# Fitting a nanobody to the helical face of an anti-sigma factor antagonist

This site on a bacterial anti-sigma factor antagonist posed a problem of mixed chemistry. Its helices displayed leucines, valines and a methionine close to charged side chains, so a binder had to cover greasy surface without stranding polar groups away from water.

Target sequence: MNVQERTYDDIVLIKLDIDRATIKDAEQLKKIFYAKIEQGFKKVIIDLSKVDFIDSTFLGVLVSALKRTINQGGDLKLVGLRQNVRAMFELTRLHRVFEVYTDNNSAINSFK

Starting nanobody (VHH): ELQLVESGGGLVQAGGSLTVSCAASGRLSDYYNLAWSRQAPGKERELVAGISNDGSTYYADTVKGRFTISRDNAKNTLYLQMNSLKPEDTAMYYCAAVDNRNVLDGKIKIYWGQGTQVTVSG

Backbone model:
């Protein structure tokens, strides 16, 4: 899985540079996410703006990551839900659970 | 494992009506969120209508006022009643079910049907 990571003060942004996010990508994201938690990050942004497809396993990893960040006193936010991915969030009602932003700057500013 | 089979698709004239059905192989109990999606050739899949386990409904703006989603748990069947059909409603219609009990535990299971074709002429 191709991933780009950036840090903005105490915020880590993880951009998925893939078009399909499935079970193999879910395991890799989980490893990257837990490494950032161990480094002390509590403010996480996951950028999905290049992702055209997401399966239920990957959705499950996103939910688990959100719960983990909240339990540690932080938050996890999403950027860039394309139509097919948004449909999956609506089908599972997860669009009511995550804070979703259209661009990285908006998500970064939401932590301020 | 829940299996979903759509039926009732076909050819219909613009302005006409059609009902598509989705039969489940297992019990459609109160803990499933149910939905219809559609995919036109060359386009991305679009969520058309949804009905949550609490009975609340959702409709895409493109179908609001024309389509009605309903469920009959006794018959294990989901319905989509489509009125005032337009050529742009032509698509493969897929039914979906989400087991709501474990979504917030990160154990998300989505069941999809194979689809039924709806073609609106004129």
């Amino acid at each position: 899985m191709n991933v780009q990571e950036r840090t903005y003060d105490d915020i880590v942004l993880i951009k998925l540079d893939i078009d399909r996010a499935t079970i193999k990508d879910a395991e890799q994201l989980k490893k990257i996410f837990y490494a950032k938690i161990e480094q002390g990050f509590k403010k996480v942004i996951i950028d999905l703006s290049k992702v055209d497809f997401i399966d239920s396993t990957f959705l499950g990893v996103l939910v688990s990551a959100l719960k983990r960040t909240i339990n540690q006193g932080g938050d996890l936010k999403l950027v860039g839900l394309r139509q097919n991915v948004r449909a999956m969030f609506e089908l599972t009602r997860l669009h009511r659970v995550f804070e979703v932003y259209t661009d990285n700057n908006s998500a970064i500013n939401s932590f301020k | 494992e829940l299996q979903l089979v759509e039926s009732g698709g076909g050819l219909v004239q613009a302005g006409g009506s059609l009902t598509v059905s989705c039969a489940a192989s297992g019990r459609l109990s109160d803990y499933y969120n149910l939905a219809w999606s559609r995919q036109a050739p060359g386009k991305e899949r679009e969520l058309v209508a949804g009905i949550s386990n609490d009975g609340s409904t959702y409709y895409a703006d493109t179908v609001k006022g024309r389509f009605t989603i309903s469920r009959d748990n006794a018959k294990n069947t989901l319905y989509l009643q489509m009125n005032s059909l337009k050529p742009e409603d032509t698509a493969m219609y897929y039914c979906a079910a989400v087991d709501n009990r474990n979504v917030l535990d990160g154990k998300i299971k989505i069941y999809w049907g194979q689809g039924t074709q709806v073609t609106v002429s004129g």

All structures and outcomes here were computed, and none was confirmed by experiment. Each mutant was built on the running best and compared with it. Numbering is sequential along each chain and follows no antibody scheme.

## The surface around target Leu91 and Arg93

The first mutant modeled was Asn33Gln with Gly106Val, and it appeared to impair binding severely. In the starting nanobody, Asn33 of CDR1 rested against target Arg93, while Gly106 of CDR3 grazed target Gly60, Val63 and Ser64. The mutant could not be placed reliably on the target. Both mutations added bulk, so crowding was plausible, but neither could be blamed alone.

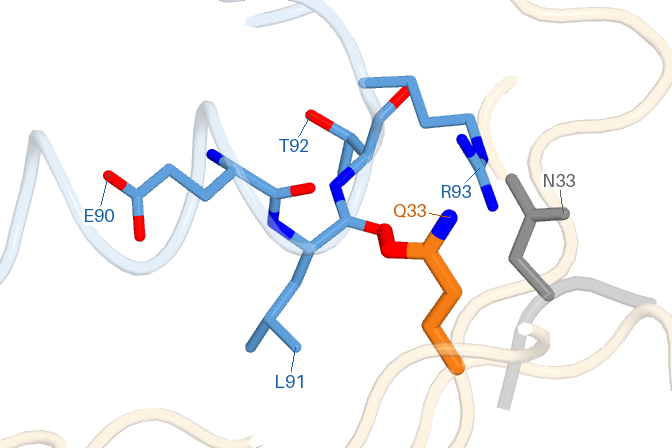
Asn33Gln is shown near target Glu90, Leu91, Thr92 and Arg93, with the old side chain gray, the new one orange and the target's residues blue. Throughout, dashed lines are the polar contacts of just the one model drawn; the text follows the consensus of the predictions, so the two can differ.

The bottom line on Ala96Phe was poorer predicted binding. The binder's Ala96, at the base of CDR3, had only brushed target Leu91, and the mutant yielded no trustworthy complex. There may have been too little room for a ring where a methyl group had been.

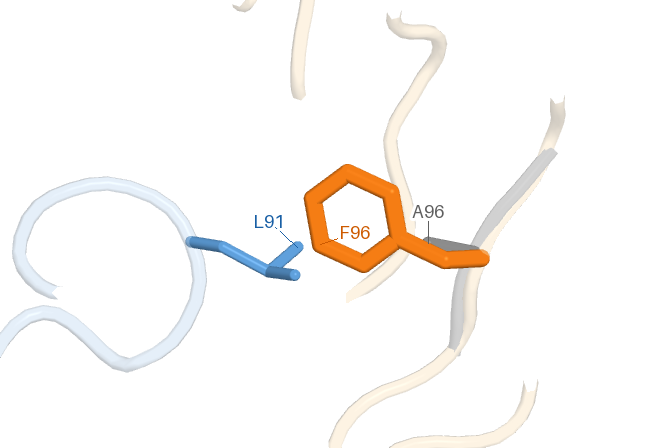
Ala96Phe is shown beside target Leu91, with the mutant laid onto the earlier design's pose.

For Asp54Glu with Tyr58Ser, both in CDR2, predicted affinity improved. Asp54 had lacked a steady partner, whereas Glu54 formed salt bridges with target Arg93 and Arg96. Tyr58 had lain against target Glu90, which the smaller serine hardly reached. Elsewhere, framework Leu47 gained a backbone hydrogen bond to target Asn84 and contact with target Met88, while binder Asp105 lost its salt bridge to target Lys67 and binder Ile108 left target Gly60.

Glutamate's extra methylene probably brought its charge within reach of the arginines, although the two mutations' contributions could not be separated. Both went into the running best.

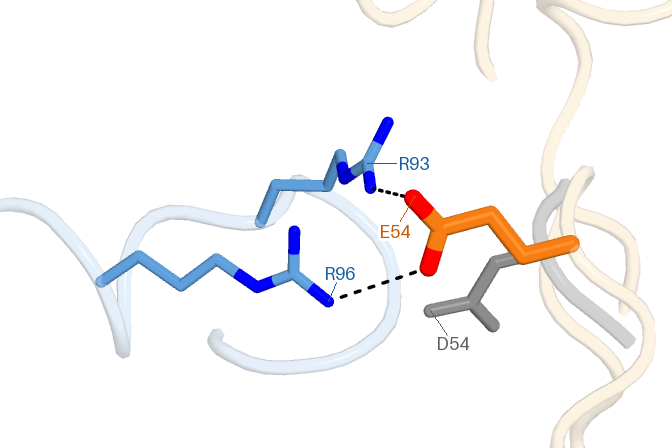
Asp54Glu is shown with target Arg93 and Arg96, with the old binder laid onto the new pose.

When Asn33Thr was modeled, it appeared to weaken binding. In the new running best, Asn33 both leaned on target Leu91 and hydrogen-bonded to its backbone. Threonine kept the packing but lost the bond, perhaps because its hydroxyl could not reach as far as the amide. Binder Ala35 also lost contact with Leu91, and framework Arg45 and Leu47 lost their backbone hydrogen bonds to target Asn84. Restored contacts with target Lys67 and Gly60 evidently did not compensate.

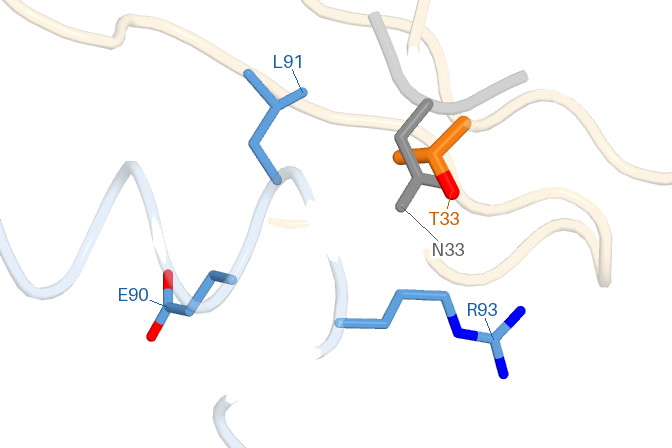
Asn33Thr is shown among target Glu90, Leu91 and Arg93.

## CDR3 beside target Ser56, Leu59 and Thr92

The bottom line on Ile108Phe was far poorer predicted binding. The binder's Ile108 had nestled against Ser56 and Leu59 on a target helix, and with phenylalanine no dependable binding arrangement emerged. A broad, flat ring may have been the wrong shape for that spot.

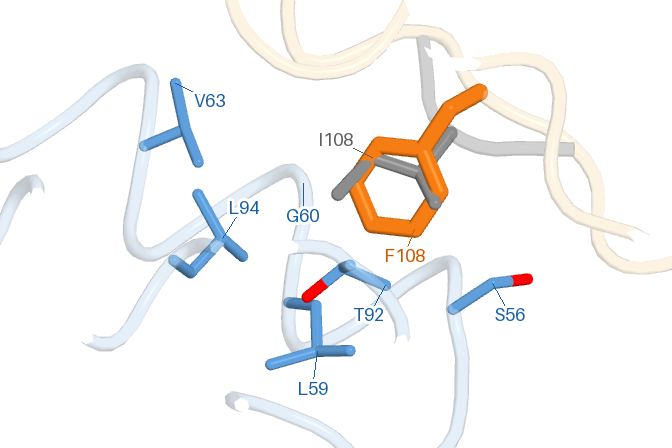
Ile108Phe is shown with target Ser56, Leu59, Gly60, Val63, Thr92 and Leu94.

For Ile108Leu, predicted affinity was badly compromised. The fit against target Ser56 and Leu59 again gave way to an uncertain complex. Leucine matches isoleucine in size and greasiness but branches one carbon farther from the backbone, which suggested that shape mattered here beyond simple hydrophobicity.

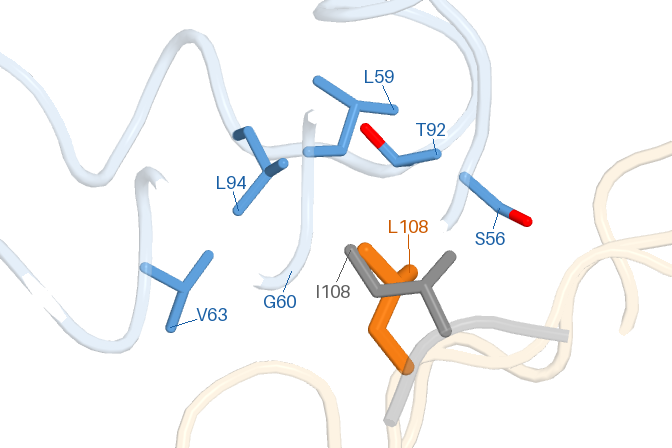
Ile108Leu is shown near target Ser56, Leu59, Thr92 and Leu94.

Modeled next was Val103Asn, which appeared to enhance binding. The CDR3 valine had sat against target Thr92 and Leu94. Asparagine traded that packing for a hydrogen bond to the Thr92 backbone, and binder Ile108 gained contact with the same threonine. Satisfying a main-chain polar group may have been worth more than the small nonpolar contact it replaced. Asn103 joined the running best.

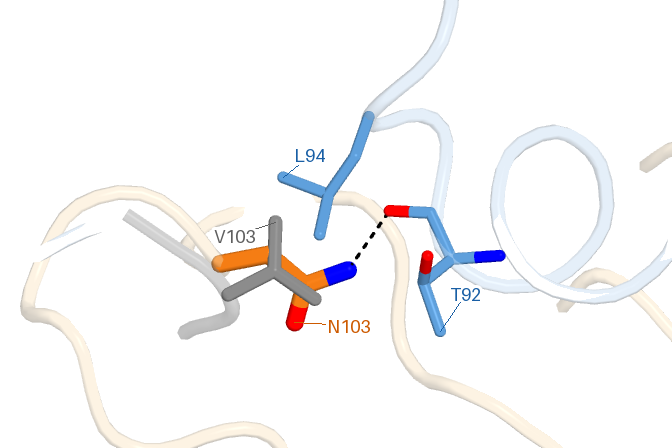
Val103Asn is shown next to target Thr92 and Leu94.

## The target's Arg93 loop and its flanks

The bottom line on Asn33Arg with Glu54Asp was much poorer predicted binding. Binder Asn33 had been bonded to the backbone of target Leu91, and binder Glu54 had paired with target Arg96. The mutant's placement was too uncertain to show what replaced them. A long cation near the target's arginines and a shorter acid could each have hurt.

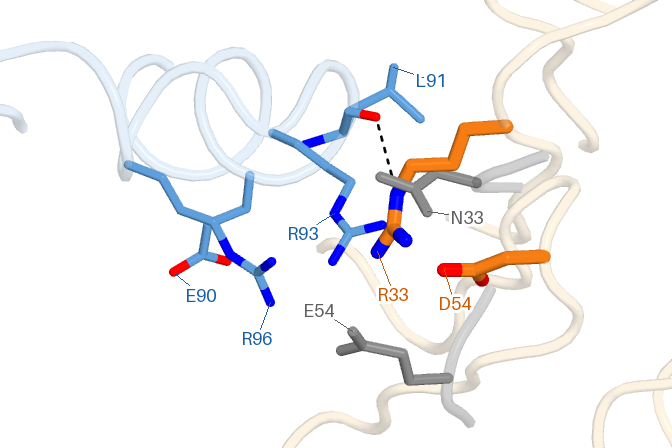
Asn33Arg and Glu54Asp are shown with target Glu90, Leu91, Arg93 and Arg96.

For Asn100Leu, computed affinity improved. This CDR3 position lay against target Arg93 both before and after, so the contacts did not explain the gain. One possibility was that leucine better suited the aliphatic stem of the arginine. Leu100 was carried forward in the running best.

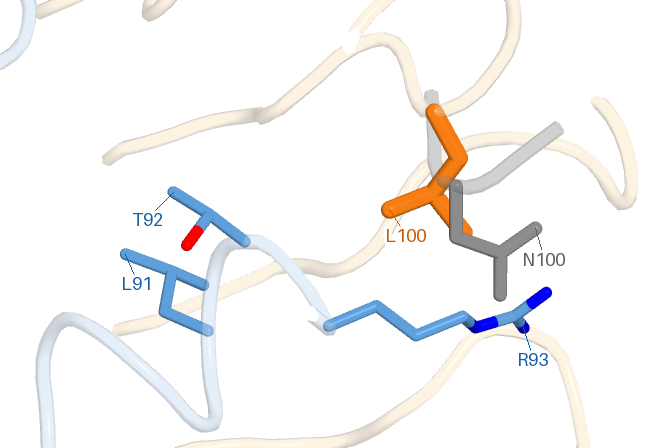
Asn100Leu is shown alongside target Leu91, Thr92 and Arg93.

When Asn33Asp was modeled, it appeared to impair binding. Aspartate gave up asparagine's hydrogen bond and packing with target Leu91 and formed a salt bridge with target Arg93. Meanwhile, binder Glu54 lost its bridge to target Arg96. Although similar in shape to an amide, a carboxylate cannot donate a hydrogen bond, and the new ion pair apparently did not repay the losses.

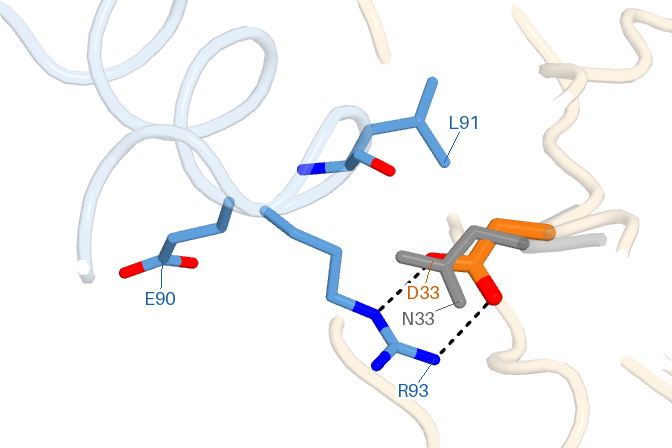
Asn33Asp is shown near target Glu90, Leu91 and Arg93.

The bottom line on Asn33Leu with Val98Trp was a large drop in predicted binding. Binder Asn33 had held the backbone of target Leu91, and Val98 in CDR3 had fitted against that leucine and target Thr92. No credible complex was obtained for the mutant. Losing the amide, forcing in an indole, or both could have been responsible.

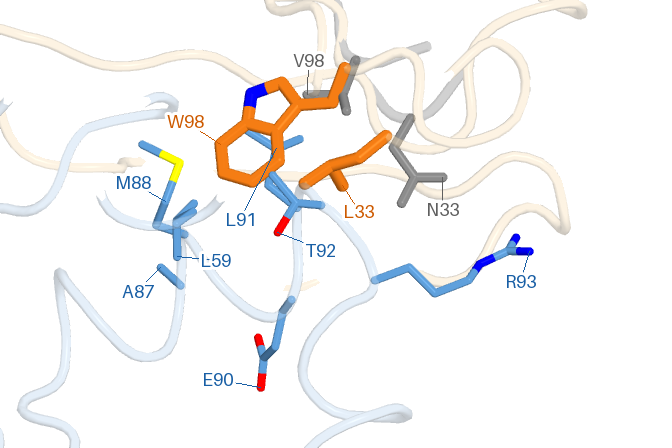
Val98Trp and Asn33Leu are shown near target Leu59, Met88, Leu91, Thr92 and Arg93, with the mutant laid onto the earlier design's pose.

For Leu100Phe with Ile108Pro, predicted affinity was compromised. Phe100 still lay on target Arg93, while Pro108 retained target Leu59 and Thr92 but let go of Ser56. Binder Lys107 picked up contacts with target Ser56 and Thr57, including a hydrogen bond to the latter, and binder Asn53 lost its hydrogen bond to Arg93. Proline may have reshaped CDR3, or the ring may have disturbed the arginine, but the pair left that unresolved.

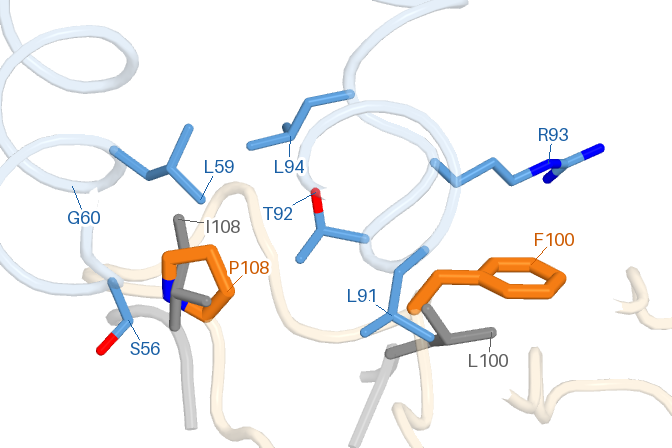
Ile108Pro and Leu100Phe are shown with target residues including Ser56, Leu59, Thr92 and Arg93.

## From the target's Lys67 helix across to CDR2

Asp105Thr, as modeled, appeared to leave binding essentially unaffected. By this stage the CDR3 aspartate only skimmed target Lys67, and threonine did the same, while framework Glu44 gained contact with target Phe53. The charge at 105 seemed to contribute little, and the running best stayed as it was.

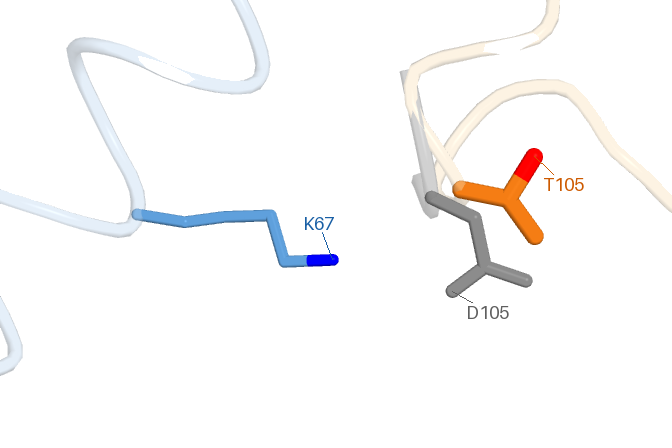
Asp105Thr is shown beside target Lys67.

The bottom line on Ile108Leu, now in a binder carrying Asn103 and Leu100, was poorer predicted binding. Leucine touched target Ser56, Leu59 and Thr92 just as isoleucine had, and framework Glu44 picked up target Phe53, so no lost contact accounted for the decline. The penalty was smaller than before, perhaps because the rest of CDR3 was better anchored.

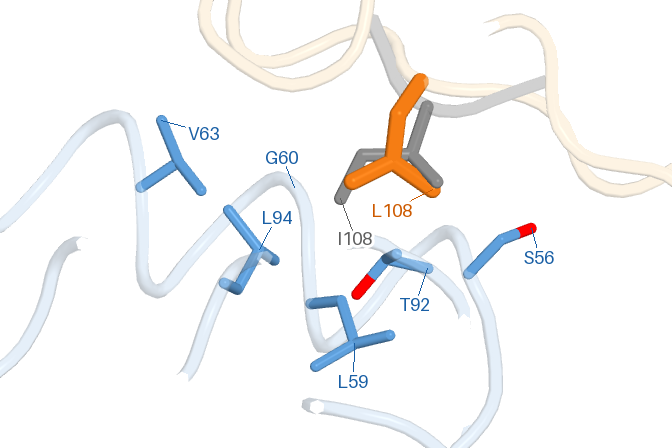
Ile108Leu is shown among target Ser56, Leu59, Gly60, Val63, Thr92 and Leu94.

For Asp105Glu, predicted affinity was about unaltered. The longer acid made only glancing contact with target Val63 as well as Lys67, and formed no salt bridge. This again suggested a loosely engaged position, and the binder kept Asp105.

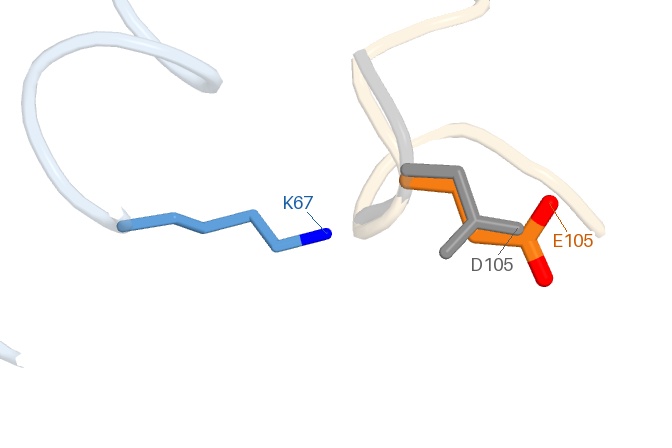
Asp105Glu is shown next to target Lys67.

When Asn53Tyr was modeled, binding appeared much the same. The CDR2 asparagine had hydrogen-bonded to target Arg93, which tyrosine scarcely met. Binder Glu54 lost its salt bridge with target Arg96, while binder Leu100 gained contact with target Thr92. The changes may have offset one another, and Asn53 was retained.

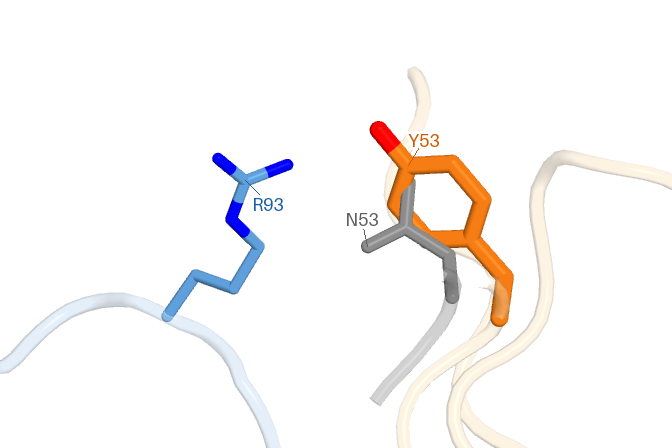
Asn53Tyr is shown with target Arg93.

## The whole interface

The best design overall carried Asp54Glu, Tyr58Ser, Asn100Leu and Val103Asn. It ranked far above the start in the predictions, and its interface was modeled with confidence.

Final sequence: ELQLVESGGGLVQAGGSLTVSCAASGRLSDYYNLAWSRQAPGKERELVAGISNEGSTSYADTVKGRFTISRDNAKNTLYLQMNSLKPEDTAMYYCAAVDLRNNLDGKIKIYWGQGTQVTVSG

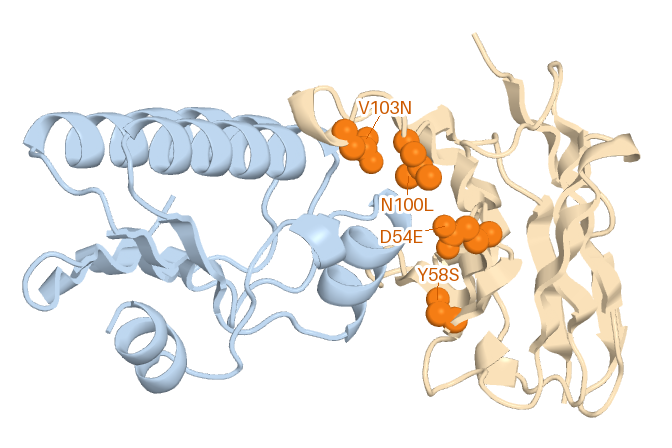
The whole final complex is shown with the target pale blue, the binder pale orange and the side chains that differ from the start as orange spheres.

The predictions favored compact nonpolar side chains over the target's helices. Binder Ala35, Leu47 and Val98 gathered around target Leu91, binder Ile110 covered target Ser56 and Met88, and binder Leu104 met target Val97. At binder position 108, facing target Ser56, Leu59 and Thr92, isoleucine was preferred to both leucine and phenylalanine.

Around that core, they favored asparagines at binder positions 33 and 103, bonded to the backbone of target Leu91 and Thr92, and leucine at 100 against target Arg93. Glutamate at 54, reaching target Arg96, was favored together with serine at 58. The framework added a salt bridge from Glu44 to target Arg20 and backbone hydrogen bonds to target Asn84, while binder positions 53 and 105 tolerated the substitutions tried.

By these predictions, the things to avoid in the binder were replacing Asn33, altering the shape of Ile108 and putting a ring at 96. Extra bulk at 98 or 106 was also suspect, although it was only tried alongside a mutation at 33.